The target is flavin reductase.

Target sequence: MDERTFRDAMGNFATGITVVLAEIDGQIHGMTVNAFMSVSLDPMLVMVSIDEKAMMYEKIIDANHFSICFLREDQQDYSMIFANQKQPNHPIQFDRFDGQPILKNPLAAITCSKYELKQAGDHMLVLGEVKNILINEGKPLLYYQGQYKKITE

Starting minibinder sequence: GIEAYLDQVMEAYRERNGVDEDDEDAQAYRERVDVLLYAIEAAKEDYEDDPYYAFYSFVGSLYAYSEDGQPVPDLDAFDRLIRLAQ

This is the structural model for those sequences.
Amino acid sequence: MDERTFRDAMGNFATGITVVLAEIDGQIHGMTVNAFMSVSLDPMLVMVSIDEKAMMYEKIIDANHFSICFLREDQQDYSMIFANQKQPNHPIQFDRFDGQPILKNPLAAITCSKYELKQAGDHMLVLGEVKNILINEGKPLLYYQGQYKKITE
Amino acid sequence: GIEAYLDQVMEAYRERNGVDEDDEDAQAYRERVDVLLYAIEAAKEDYEDDPYYAFYSFVGSLYAYSEDGQPVPDLDAFDRLIRLAQ
């Protein structure tokens, strides 16, 4: 089985899009992640998978807290910026929630304390214990077969 | 583009290390970052049609951000990538 077959199969699993944010020494670091899952209700745990080659990899190891923002259908630019697909043309609109940076007007924001890190091949599995949740109305930005998608009525 | 961003990186490097444009280590750092930036751009072109392209494009931003959302170079990230390439 070759790498292309694996990638094609993974692309058929439609996902939302998240941006993971961490603040280190007064600077905000972000990374677009679609490898997100809910893990547990007691304690409330979520997980993201972070590539060892990612700029965020070392930052998340050093961070005790981080946030996860679910993107709205009209926030594709944030997804592209934090995936290094697009240069930021304007200041990023951050907000503060539970003492952590979040993107402004996300579909949802989850603040986490770092619960556990687990190396898994060429990725780090990052478990976060959920501390607080913000939920807004709207429709999600989706990702399917390497393309951004939207829900239609 | 790449050149404008490379200039931002080198301005941050010189400020961090207290050196000027003539510094020999600064010029070596510039060359290494330039190679990394070109490799990242070339990898994007190689994988644009790949349904799993998100895996490579989700490597994260090359920027850190100030609290008011202004992009700043992430020198620690480049230091790490230079180490990994060795």

All structures and binding outcomes here are computed, not measured.

## Step 1: positions 66 and 70

With Ser66 to Arg and Gln70 to Thr in the binder, predicted recognition of the target improves. Position 66 only grazes target Ile28 and Phe94 with either side chain, while Thr70 gives up most of the glutamine's packing on target Pro91. These contacts do not explain the gain. Both strand mutations enter the reference, the best design so far and the basis for each next step.

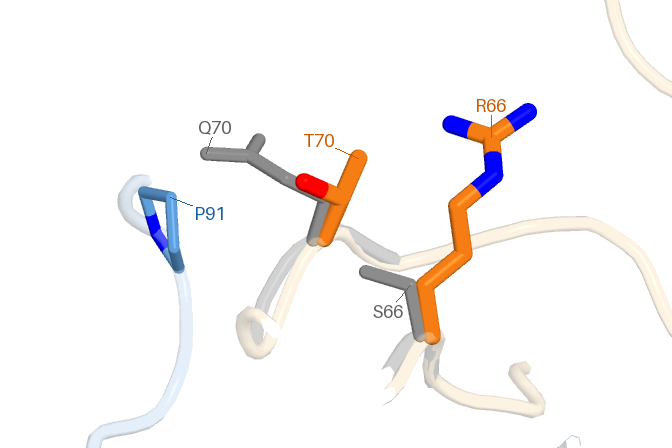
Ser66 to Arg and Gln70 to Thr near target Pro91, with old side chains gray, new ones orange and target residues blue. Dashes in these pictures mark polar contacts in a single prediction; the text counts only contacts that most of the models share.

## Step 2: positions 47 and 62

Tyr47 to Glu with Leu62 to Gln is expected to lower affinity. Helix residue Tyr47 packs against and hydrogen-bonds to target Arg7, whereas glutamate finds no lasting partner. In the loop, Gln62 keeps leucine's contact with target Met55 but not Asn84. The binder shifts, and either mutation could be responsible.

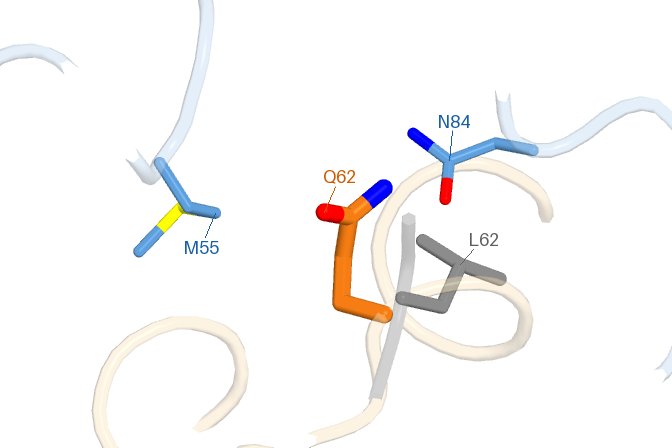
Leu62 to Gln beside target Met55 and Asn84.

## Step 3: positions 52 and 57

Tyr52 to Met with Ser57 to His leaves predicted affinity about as is. Met52 stays on target Arg7 and trades Met10 for Gly11 and Tyr143, plausibly an even exchange. His57, like serine, only brushes the target. The reference stands.

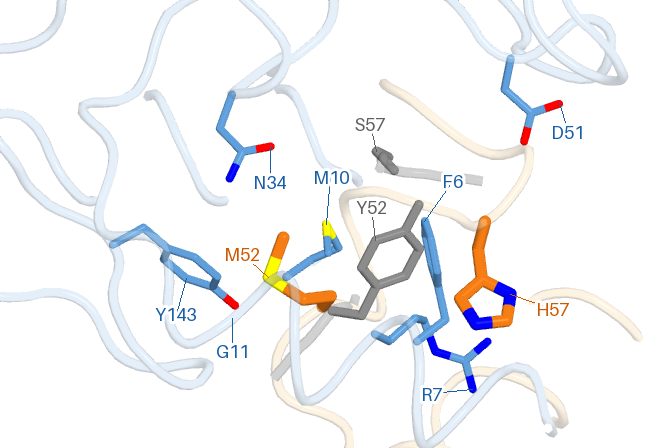
Tyr52 to Met and Ser57 to His with target Arg7, Met10, Gly11, Asp51 and Tyr143.

## Step 4: positions 63 and 65

The Tyr63 to Ile, Tyr65 to Met mutant looks like a large setback in the predictions, with no reliable bound pose. In the reference, both strand tyrosines rest on target Pro88. Tyr63 also hydrogen-bonds to target Gln87, and Tyr65 covers target Phe82, Ile92 and Phe94. The replacements probably cannot supply that combination of broad rings and hydrogen bonding.

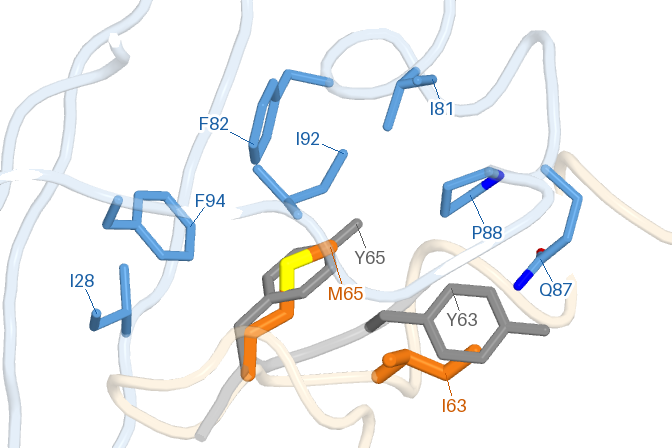
Tyr63 to Ile and Tyr65 to Met among target Phe82, Gln87, Pro88, Ile92 and Phe94.

## Step 5: position 69

With Gly69 to Tyr, modelled recognition deteriorates sharply. The backbone of this strand glycine hydrogen-bonds to that of target Ile92, and the mutant cannot be placed with confidence. A bulky side chain may disturb this close approach.

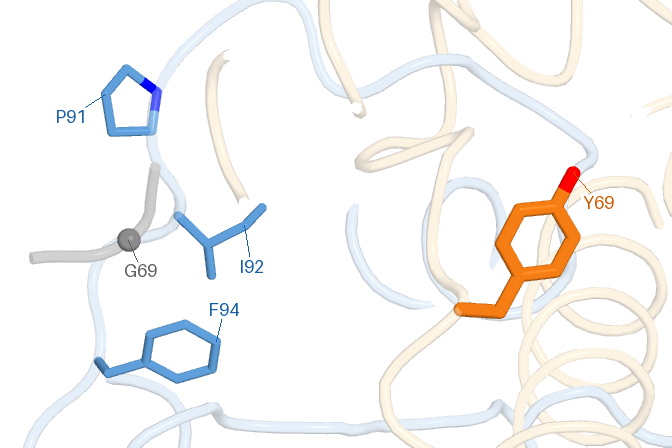
Gly69 to Tyr, overlaid on the reference pose, near target Pro91, Ile92 and Phe94.

## Step 6: position 58

Phe58 to Trp in the binder is expected to leave affinity roughly intact. Phenylalanine skims target Asp51, Lys53 and Ala54, and tryptophan adds a backbone hydrogen bond to that alanine. A larger ring seems to offer little on this largely polar patch, and it is not kept.

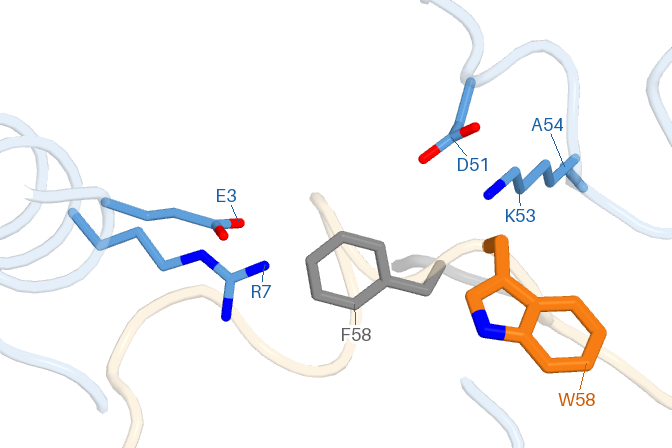
Phe58 to Trp beside target Asp51, Lys53 and Ala54.

## Step 7: positions 52 and 67

Tyr52 to Lys with Glu67 to Leu greatly weakens predicted affinity, leaving no dependable pose. Lysine would bring positive charge to where tyrosine lies against target Arg7 and Met10, and leucine cannot keep glutamate's salt bridge to target Arg96. Either or both may matter.

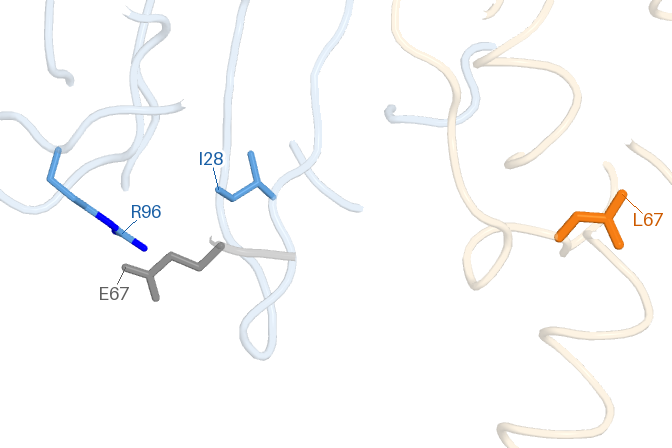
Glu67 to Leu, overlaid on the reference pose, with target Ile28 and Arg96.

## Step 8: positions 57 and 69

The Ser57 to Trp, Gly69 to Leu mutant looks far worse in the modelling, and its placement is uncertain. Ser57 lightly touches target Met31, Asp51 and Ala83, while Gly69 pairs with target Ile92. Both small residues gain bulk, so crowding is plausible at either site.

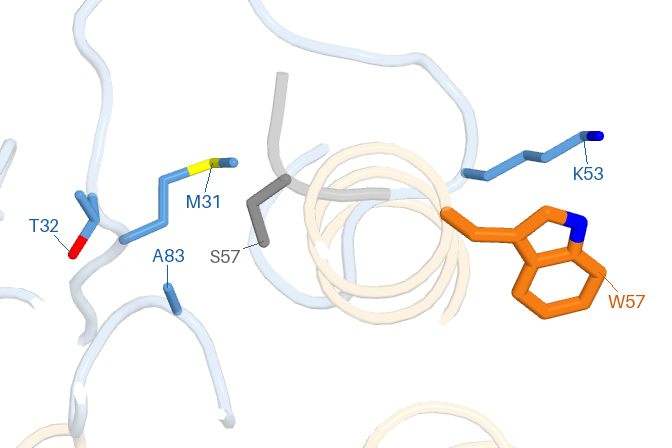
Ser57 to Trp, overlaid on the reference pose, near target Met31, Thr32, Lys53 and Ala83.

## Step 9: positions 57 and 68

When Ser57 to Trp is paired with Asp68 to Ile, predicted recognition falls steeply and no convincing complex forms. The recurring tryptophan is a suspect. However, loop residue Asp68, which only skims target Pro91 and Ile92, may help shape the turn before binder Gly69.

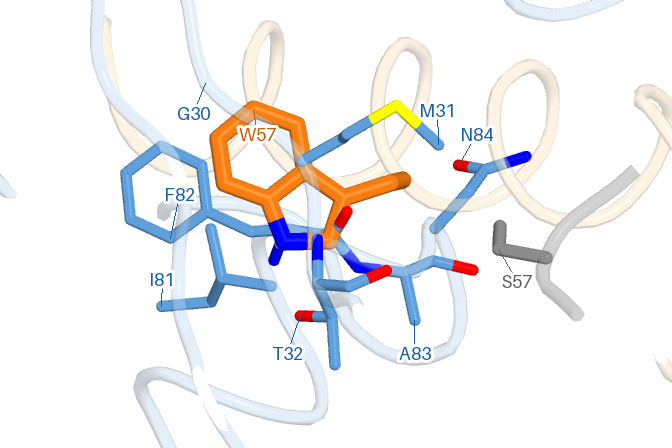
Ser57 to Trp, overlaid on the reference pose, among target Met31, Thr32, Phe82 and Ala83.

## Step 10: positions 54 and 68

Ala54 to Asn with Asp68 to Asn is expected to lower affinity severely. No trustworthy pose emerges, although Ala54 merely brushes target Asn34 and Gln85 in the reference, and Asp68 is similarly peripheral. Such light contacts leave the loss unexplained.

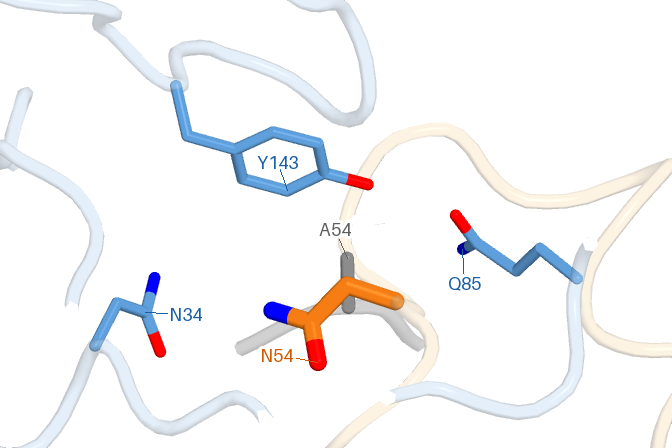
Ala54 to Asn, overlaid on the reference pose, with target Asn34, Gln85 and Tyr143.

## Step 11: position 58

Phe58 to Asp improves predicted affinity and joins the reference. Like the ring it replaces, aspartate makes only light contacts, here with target Met31, Asp51, Ala54 and Ala83. Binder Tyr56 gains a backbone hydrogen bond to target His123, so a small polar residue may let the loop settle better.

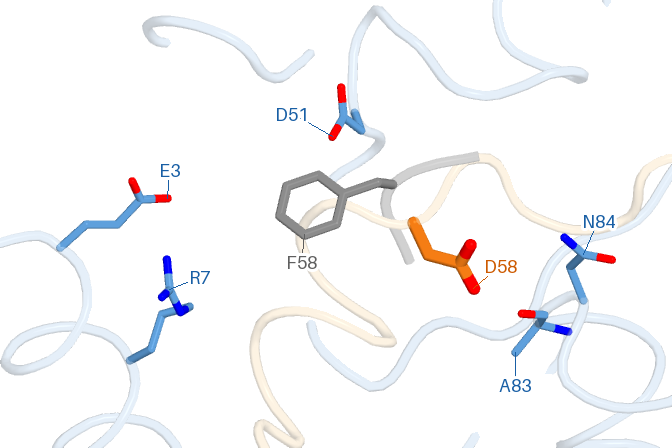
Phe58 to Asp near target Asp51, Ala83 and Asn84.

## Step 12: positions 69 and 77

The Gly69 to Tyr, Ala77 to Phe mutant looks like a major loss in predicted binding. Tyr69 lies against target Ile28, Ile92, Gln93 and Phe94 but lacks glycine's backbone hydrogen bond. Phe77 extends alanine's contact with target Met55 to Ala54, while binder Leu62 leaves that methionine and binder Glu67 loses its salt bridge. The extra packing apparently cannot repay these losses.

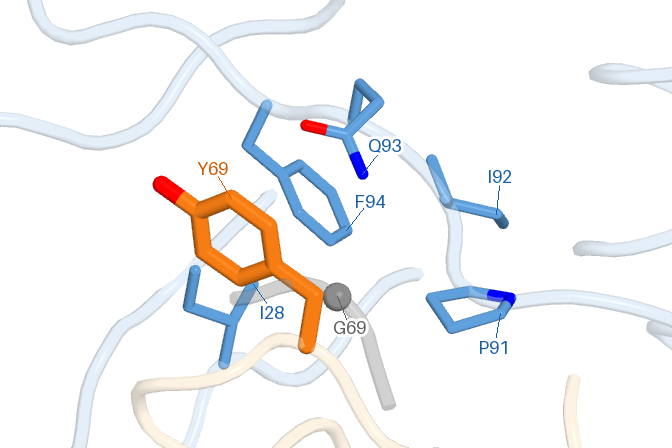
Gly69 to Tyr against target Ile28, Ile92, Gln93 and Phe94.

## Step 13: positions 55 and 74

With Phe55 to Thr and Asp74 to Ser, computed recognition deteriorates badly. Loop residue Phe55 nestles among target Thr32, Asn34, Tyr143 and Tyr148, whereas threonine only grazes target Arg7. Ser74 loses aspartate's hydrogen bond to target His29. Lost aromatic packing is a likely cause, though it is not isolated.

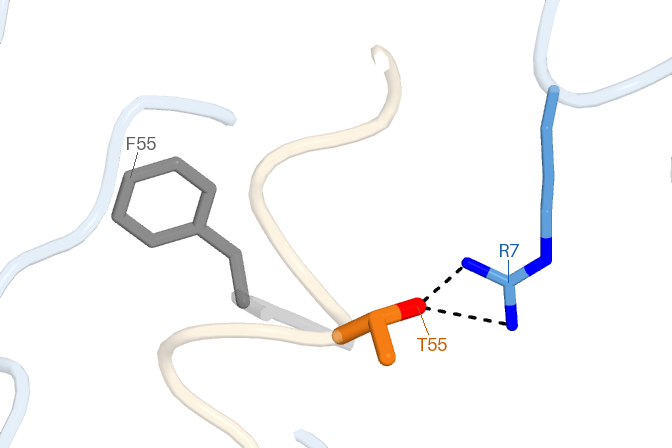
Phe55 to Thr near target Arg7, with the reference overlaid on the new pose.

## Step 14: positions 55 and 74 again

Phe55 to Pro with Asp74 to Ser is expected to lower affinity. Proline holds no stable contact in place of the ring's, Ser74 again hardly reaches target His29, and binder Tyr56 loses target His123. Because both position 55 variants carry Ser74, the two effects remain entangled.

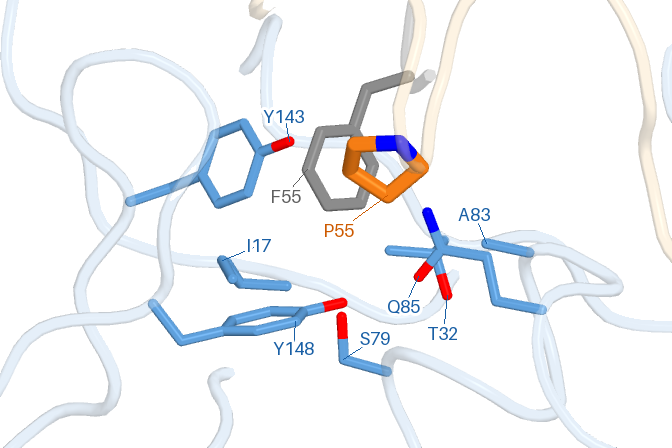
Phe55 to Pro with target Thr32, Tyr143 and Tyr148.

## Step 15: positions 54 and 57

Ala54 to Asn with Ser57 to Pro leaves modelled affinity about level, and neither is kept. Asn54 brushes more of the target than alanine, including Asn34 and Tyr143, while position 57 stays loosely beside target Asp51. Tolerance of Asn54 here points toward Asp68 to Asn as the problem in step 10, although the backgrounds differ.

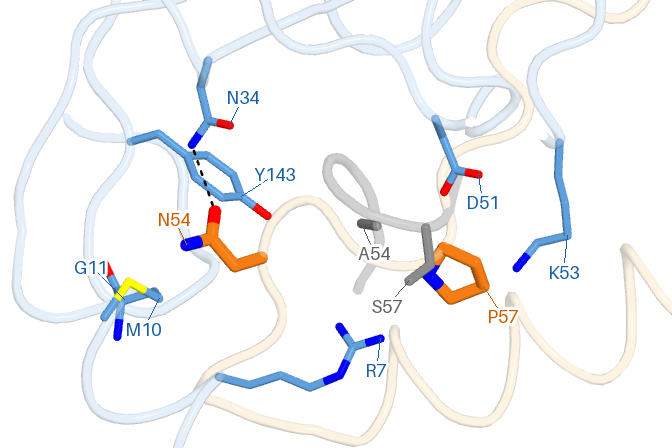
Ala54 to Asn and Ser57 to Pro near target Arg7, Asn34, Asp51 and Tyr143, with the reference overlaid on the new pose.

## Step 16: position 72

The Val72 to Ile mutant looks like a wash in the predictions. The longer strand residue packs against target Gln27, which valine hardly reaches, but binder Ala64 loses its own contact there. The changes may cancel, and the reference stands.

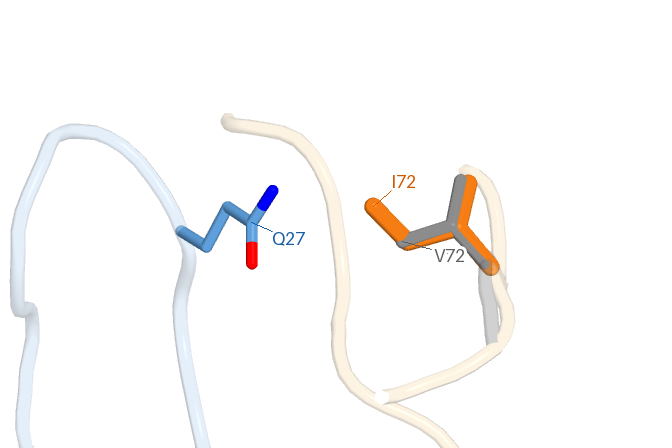
Val72 to Ile beside target Gln27.

## Step 17: positions 53 and 77

With Tyr53 to Asn and Ala77 to Gly, predicted recognition improves, and both enter the reference. Each loosens a contact: loop position 53 with target Arg7, and helix position 77 with target Met55. Binder Asp74 and Leu81 now close on that methionine, and the salt bridge to target Lys59 passes from binder Asp76 to Asp74. This repacking may explain the gain, but neither mutation can be credited alone.

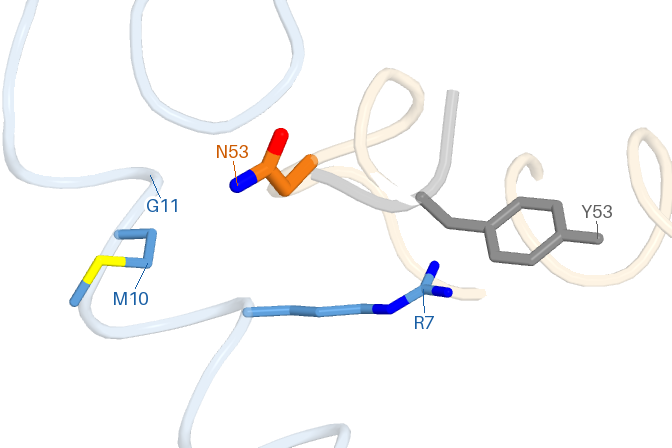
Tyr53 to Asn near target Arg7, Met10 and Gly11, with the previous reference overlaid on the new pose.

## Step 18: position 54

Ala54 to Asp is expected to leave affinity essentially intact. Faint contacts with target Gln85 and Tyr143 give way to equally faint ones with Asn34 and His123, suggesting that this side chain contributes little. It is not carried forward.

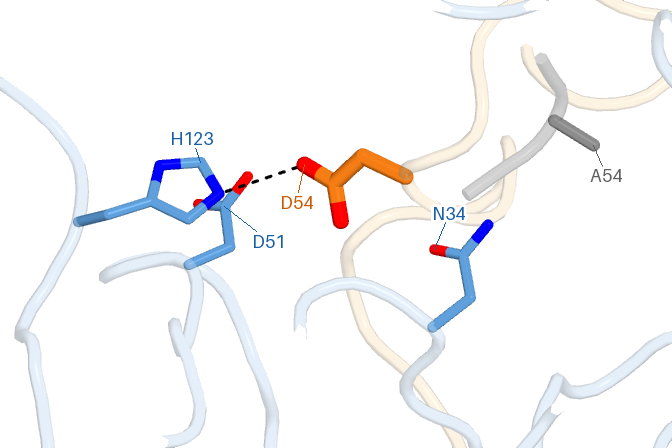
Ala54 to Asp near target Asn34, Asp51 and His123, with the reference overlaid on the new pose.

## Overall design

The best design comes from step 17 and is predicted to bind far better than the start, with a confidently modelled interface. It carries Tyr53 to Asn, Phe58 to Asp, Ser66 to Arg, Gln70 to Thr and Ala77 to Gly.

Final sequence: GIEAYLDQVMEAYRERNGVDEDDEDAQAYRERVDVLLYAIEAAKEDYEDDPYNAFYSDVGSLYAYREDGTPVPDLDGFDRLIRLAQ

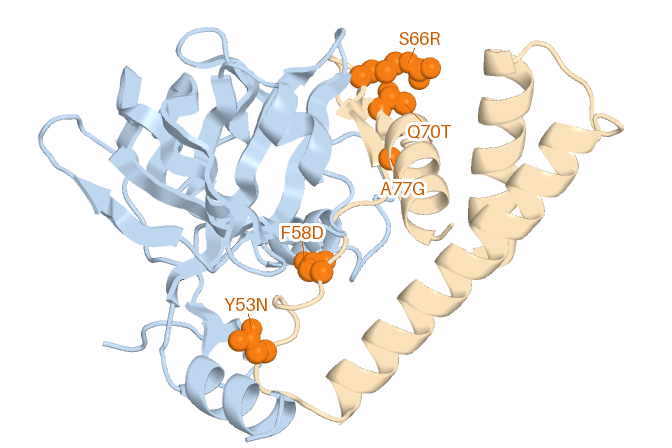
The final complex, with the target pale blue, the binder pale orange and side chains that differ from the start as orange spheres.

## What the target wants

The predictions favor aromatic binder residues at several anchors: Tyr63 and Tyr65 around target Pro88, Phe55 by target Tyr143, and Tyr47 on target Arg7. They also favor Leu62 against target Met55, Glu67 facing target Arg96, and Asp74 near target His29 and Lys59. These assignments rest on contacts and paired mutations. Backbone hydrogen bonds from binder Val59, Ser61, Tyr65 and Gly69, and a salt bridge from binder Arg80 to target Glu58, further support the modelled interface.

Elsewhere in the binder, the predictions favor modest size: Asp at 58, Gly at 69, probably Asp at 68, and Asn53 together with Gly77. They argue against bulk at 69, removing the aromatic anchors, and possibly tryptophan at 57 or positive charge at 52, beside target Arg7.